Client: A cysteine beside a proline marks this site on dTDP-4-dehydrorhamnose 3,5-epimerase.

The target is: MKFQETRLTGSYVVDILAAADERGWFARTFCIDEFRKIGFNANWMQLNHSFTNTTGTIRGMHYQLPPFAEIKLVRCIAGAAFDVIIDLRKNSNTFLKWFGTELSADNKKMIYIPEGFAHGFQTLTDNCELVYHHSQFYTPCSEAGIKYDDPAINIQWPNTVTNISKRDEEHPYLSKNFDGIKI

My starting minibinder is: NERFRFSESSQKVAKKQLLAIVWIVYEAQDPDAIEALKEFAREMSALIVDGYSDDEFRRTAEEFREAIEGLPEATRRRVREDIEELHRLMRAAR

Backbone model:
Amino acid sequence: MKFQETRLTGSYVVDILAAADERGWFARTFCIDEFRKIGFNANWMQLNHSFTNTTGTIRGMHYQLPPFAEIKLVRCIAGAAFDVIIDLRKNSNTFLKWFGTELSADNKKMIYIPEGFAHGFQTLTDNCELVYHHSQFYTPCSEAGIKYDDPAINIQWPNTVTNISKRDEEHPYLSKNFDGIKI
Amino acid sequence: NERFRFSESSQKVAKKQLLAIVWIVYEAQDPDAIEALKEFAREMSALIVDGYSDDEFRRTAEEFREAIEGLPEATRRRVREDIEELHRLMRAAR
């Protein structure tokens, strides 16, 4: 696999190397030895799969508070989504900066998201499917969110929002006193 | 007892109390207690979000208190008191 660090320190876009022949292709999507080289030192506790039916749907922006902060590895297996991460780490050189990239079944890209980041996406196609690796269990008491259109972050979404859950619509804007998550 | 589902506002209050308990135990830096804490937080979160049962609350709380018997008495007393407060909040919200 090829790892390209994003402008948000410690996050990576991951390119897989597919071996193709007349039947199709085969690719390794996770290898503990390769991921340890970029600093992965955890276990995957849960894998999740989402199906999102409508283009322009937003899910996010989600994170979990310490001690349940999580590393994620996210890939798209059908359709395409604009995947966005936000650095929420206290004292980070990229604090409150965001990074977005397209994940699609066609490009096979993945995004590696360290602890202390918020995550969300907007679908670029109908019938979009993502697969998520999580280094922590979903822990409702520690769940938190940031509203997708928070002016302090100013994410540049590619499309008008067509659908969003009540939960995600109700996430707060960051408070004026927010100084980050201590990881 | 039958299961009860809390309002969103009541869930927020209960989640804050649960997180306070989590931090007391986490700060003790005991690996075995932290493993028990993860199971406790998961089970209590389900009671807050998915449906409350008083019998399951009591069982979950007792199992956790037993699992943290190795922590200092002052820490165990704080946890017991805060679990009792969580119990009171959840019963009052019915």

Consultant: Its first two helices cover the target's P140 and C141 and a loop carrying P66, P67 and F68. All structures and outcomes here are computed, and would take experiments to confirm.

Client: In the binder, E8 lies near the target's like-charged E170, and V49 rests on its P140. What about E8P with V49T?

Consultant: That mutant ranks lower, with no reliable placement on the target. Proline may disturb helix 1, or threonine may be too polar for P140.

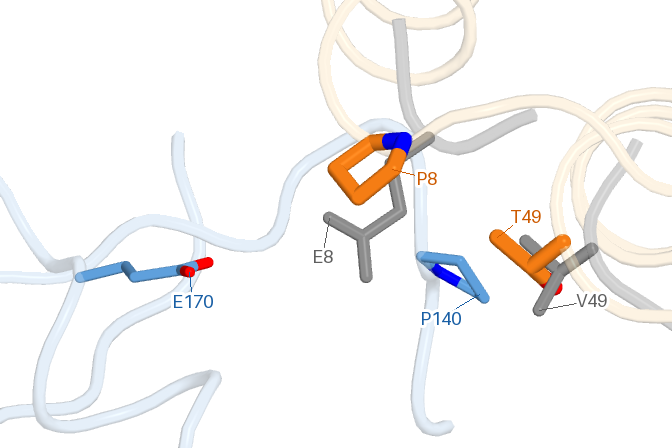
V49T and E8P with target P140 and E170; old side chains are gray, new ones orange and target residues blue. In every panel, a dashed line is a polar contact in that particular model; a bond that most other predictions lack is treated as absent in the text.

Client: And E8I, K15R, A41S and S45T? K15 touches target P140 and C141, A41 meets F68, and S45 touches P140 while hydrogen-bonding to C141's backbone.

Consultant: Together they underperform in silico. The docking is uncertain, and no single swap can be blamed.

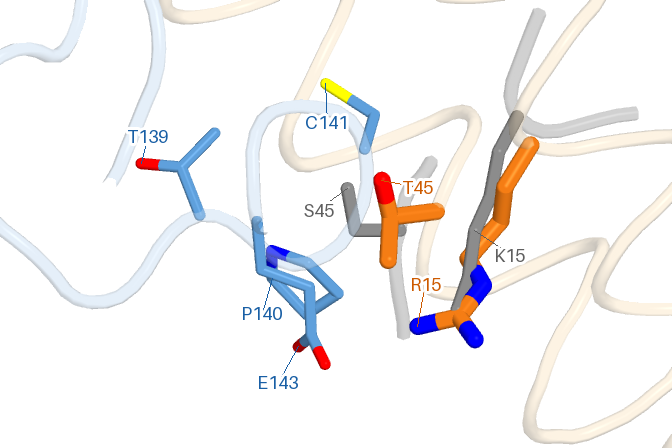
K15R and S45T with target T139, P140, C141 and E143.

Client: What of E8G with V22M, where the valine lies against target P67 and F68?

Consultant: The pair is predicted to diminish binding and yields no convincing complex. Glycine could loosen the helix, or methionine could crowd the loop.

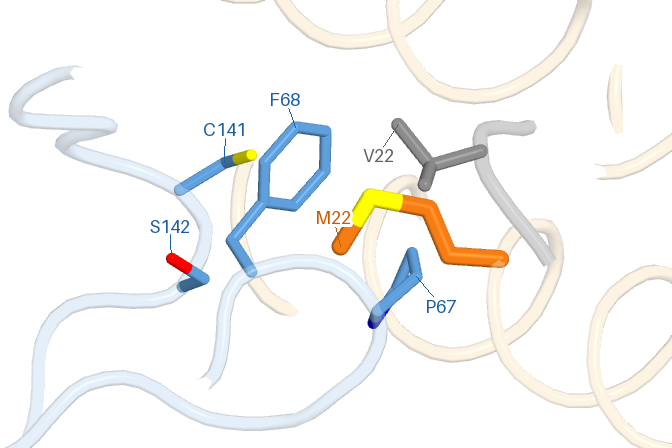
V22M with target P67, F68, C141 and S142.

Client: Suppose A41V enlarges the alanine facing target F68.

Consultant: The ranking is essentially unchanged, so the start remains the working design. Valine still meets F68, and binder Y26 gains target P66, but S45 loses its hydrogen bond to C141. These effects may cancel.

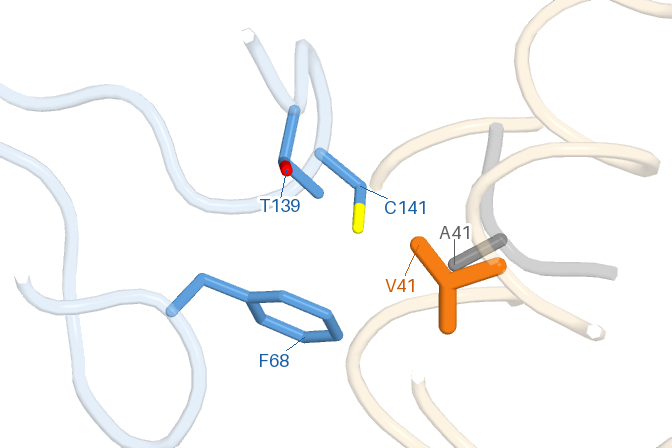
A41V with target F68, T139 and C141.

Client: How about K15L, replacing the helix 1 lysine over target P140 and C141?

Consultant: It is predicted to boost binding and becomes the working design. Leucine touches the same two residues, probably suiting their nonpolar surfaces better than a chain ending in a charge.

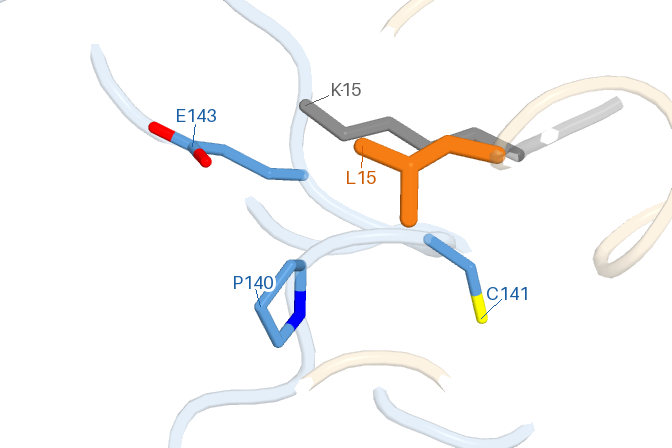
K15L with target P140, C141 and E143.

Client: And E62R, on helix 3, where the glutamate has no lasting target contact?

Consultant: It ranks about level and is set aside. Arginine doesn't engage the target either.

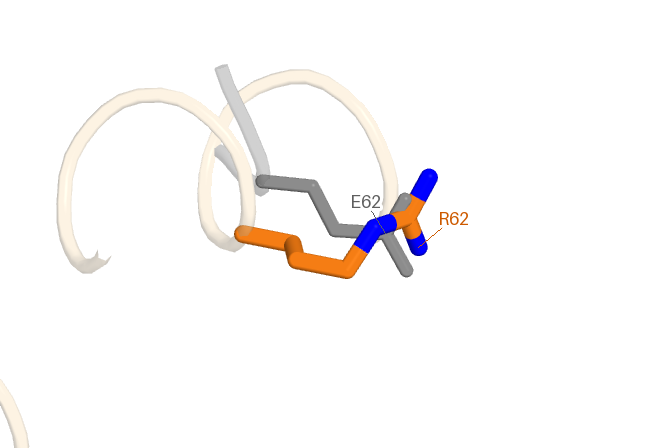
E62R, with no target residue close enough to draw.

Client: Binder L18 sits against target C141, and V22 against P67. What do L18H and V22L do?

Consultant: They rank far lower, without a dependable binding arrangement. Histidine may bring unwelcome polarity to C141, and leucine may be too bulky beside P67.

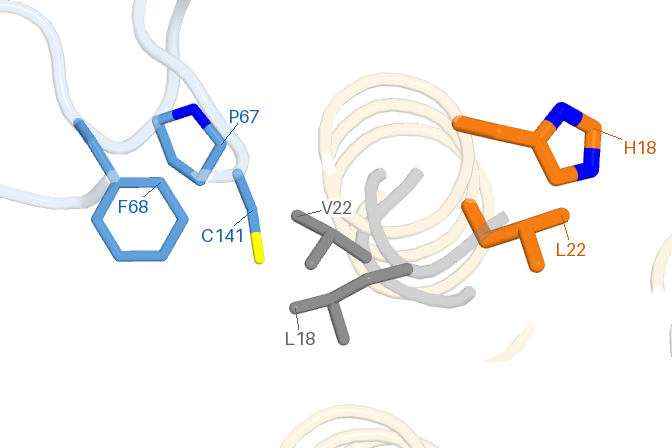
V22L and L18H with target P67, F68 and C141.

Client: K38, on helix 2, leans on target F68. What about K38I?

Consultant: This mutant underperforms in silico. Isoleucine still touches F68, so the contacts don't explain it. Perhaps lysine's flexible chain fits along the ring better than a branched one.

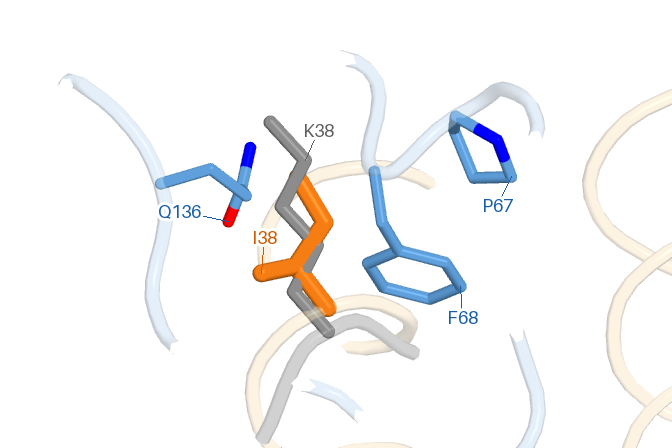
K38I with target P67, F68 and Q136.

Client: Consider L19Q with S45D. L19 only grazes target L65, C141 and S142, while S45 touches P140 and bonds to C141's backbone.

Consultant: The pair ranks higher, and both swaps join the working design. Q19 settles against target L65 and hydrogen-bonds to C141's backbone. D45 keeps serine's bond while contacting T139, P140 and C141. Around the target loop, binder Y26 gains P66 and K38 gains P67, which V22 loses. Polar groups plausibly suit the accessible backbone at C141, though the two swaps' effects can't be separated.

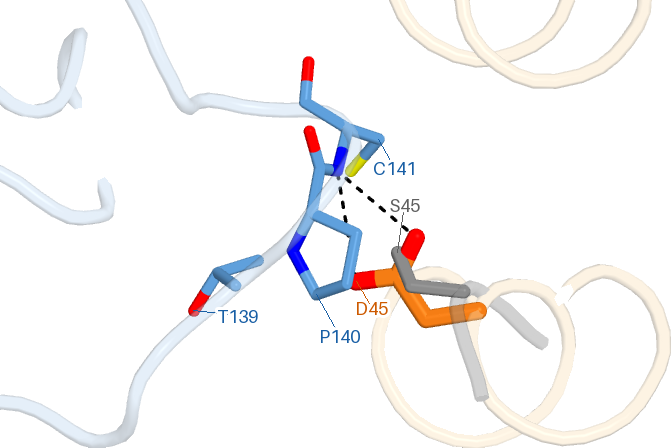
S45D with target T139, P140 and C141.

Client: What about A20K and R65M, at binder positions lacking stable target contacts?

Consultant: Predicted binding hardly moves, and neither is kept. The new side chains find no steady partner either.

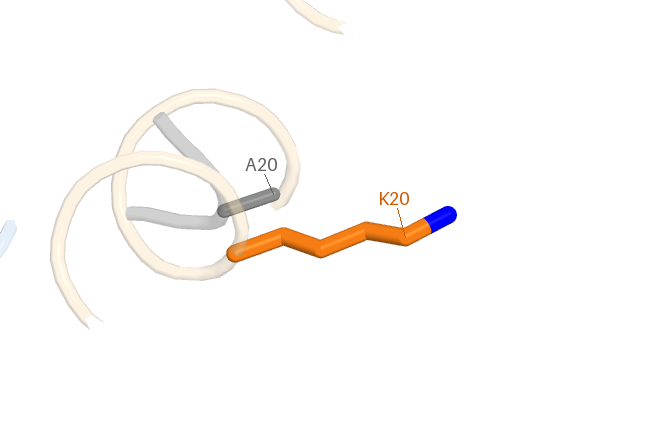
A20K, with no target residue near enough to show.

Client: And L37F with D45Y? L37 brushes target P67, while D45 contacts T139 through C141 and holds that backbone bond.

Consultant: They underperform badly in silico, leaving the binder's placement uncertain. Tyrosine probably cannot fit and bond as aspartate does, although the phenylalanine may contribute.

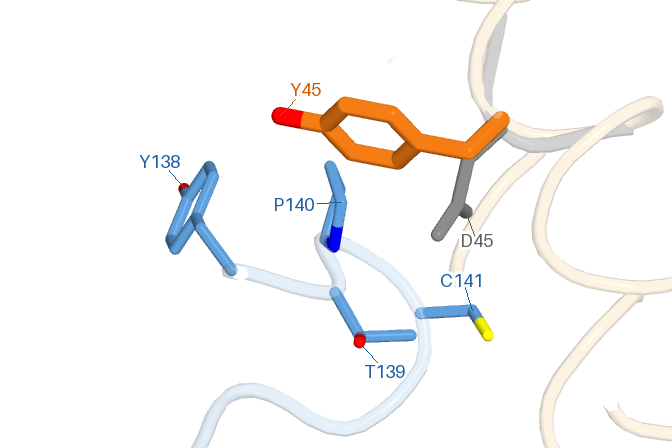
D45Y laid onto the earlier design's pose, with target Y138, T139, P140 and C141.

Client: In the working design, neither W23 nor R58 consistently touches the target. What of W23M with R58E?

Consultant: This mutant outperforms it in silico, so both carry forward. Neither new residue makes steady contact, though binder R42 gains target F68. The contacts offer no direct explanation.

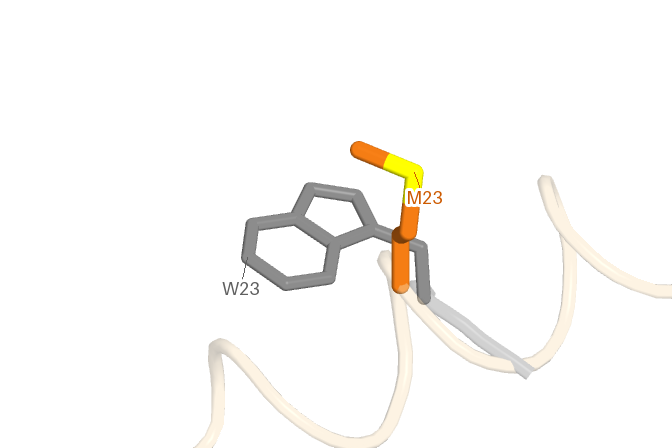
W23M, with no target residue within drawing range.

Client: How do S10D and A20K fare, both at helix 1 positions without regular target contact?

Consultant: They rank much the same and are left out. Neither engages the target, and binder R42 loses F68, suggesting that contact isn't decisive.

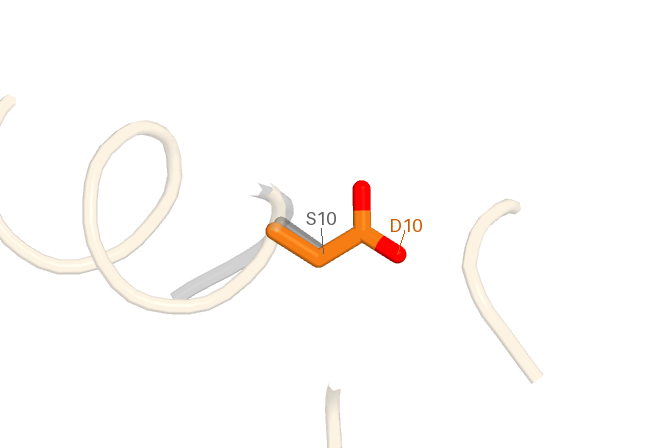
S10D, with no target residue close enough to appear.

Client: L15 and D45 both lie on target P140 and C141, with D45 bonded to the backbone. What about L15D with D45S?

Consultant: Predicted binding diminishes sharply. D15 still touches both, but S45 merely skims C141. Binder R42 loses F68 and F137, and V49 loses P140, although Q19 gains packing against C141. A charge on that nonpolar patch and the missing hydrogen bond are both plausible causes.

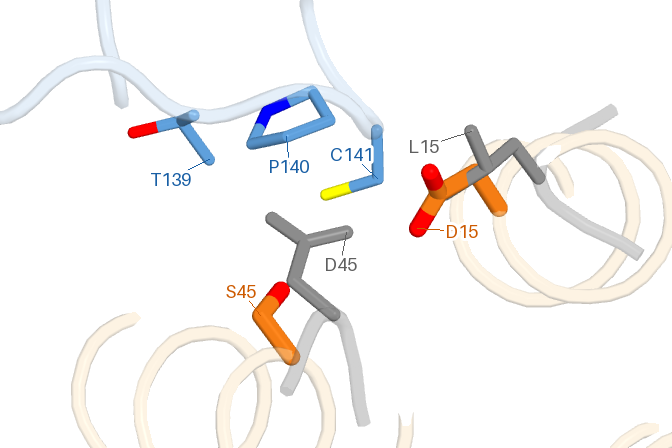
L15D and D45S with target T139, P140 and C141.

Client: Take S9A, L37A, M44L and V49I. L37 now rests on target P67 and V49 on P140; the others have no persistent contact.

Consultant: The set ranks higher and becomes the working design. I49 keeps P140, A37 lets go of P67, and A9 and L44 stay uninvolved. Binder V22 regains P67, while Q19 trades its hydrogen bond to C141 for packing. Isoleucine may cover the proline more fully, and alanine at 9 may steady the helix, but the credit can't be assigned.

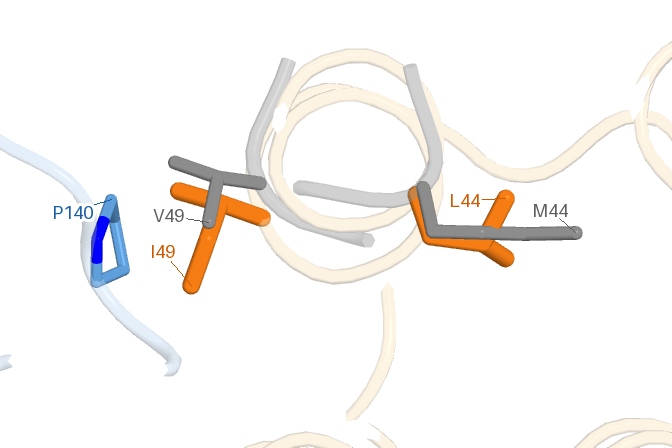
V49I and M44L with target P140.

Client: And D32A, on helix 2, where the aspartate has no steady target partner?

Consultant: It makes no appreciable difference to the ranking and isn't adopted. Alanine has no partner either.

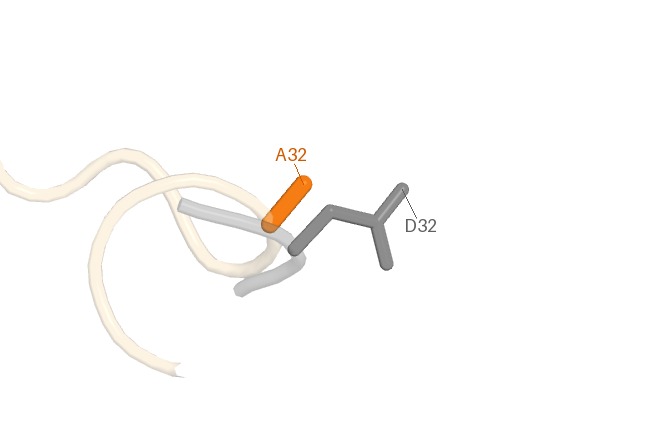
D32A, with no target residue near enough to draw.

Client: What if L15K and I49V restore the original residues, where leucine covers target P140 and C141 and isoleucine covers P140?

Consultant: That mutant ranks far lower, with no trustworthy docked structure. This fits the earlier preference for leucine at 15, though shortening residue 49 may matter too.

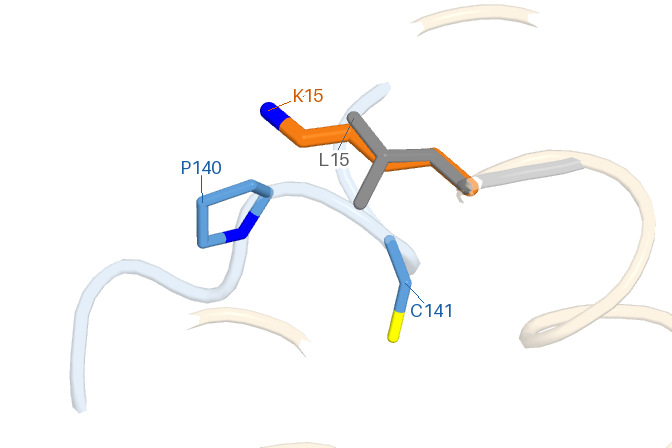
L15K laid onto the earlier design's pose, with target P140 and C141.

Client: Which design comes out best overall?

Consultant: The one carrying S9A, K15L, L19Q, W23M, L37A, M44L, S45D, V49I and R58E. It ranks far above the start, with a confidently predicted interface.

Its sequence is: NERFRFSEASQKVALKQLQAIVMIVYEAQDPDAIEAAKEFARELDALIIDGYSDDEFERTAEEFREAIEGLPEATRRRVREDIEELHRLMRAAR

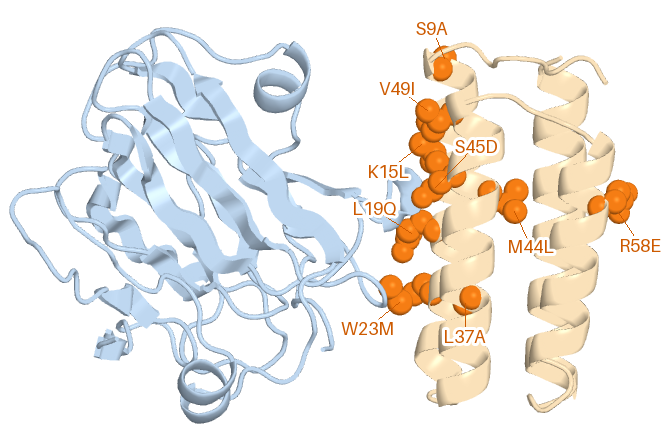
The final complex, with the target pale blue, the binder pale orange and side chains that differ from the start as orange spheres.

Client: So what does this target want from a binder?

Consultant: The predictions favor nonpolar cover for target P140 and C141, supplied by binder L15, L18 and I49, with the clearest evidence for leucine at 15. Alongside, they favor aspartate at 45, bonded to C141's backbone, paired with glutamine at 19 against target L65 and C141.

Binder V22, M23, Y26 and I34 offer hydrophobic surface to the target's P66 and P67, and Y26 also hydrogen-bonds to the backbone of target K182. The small A41 and long-chained K38 and R42 surround target F68, with R42 also reaching F137.

The predictions argue against charge at binder position 15 and isoleucine at 38. Less certainly, since these swaps come in combinations, they disfavor histidine at 18, larger residues at 22, tyrosine at 45 and threonine at 49.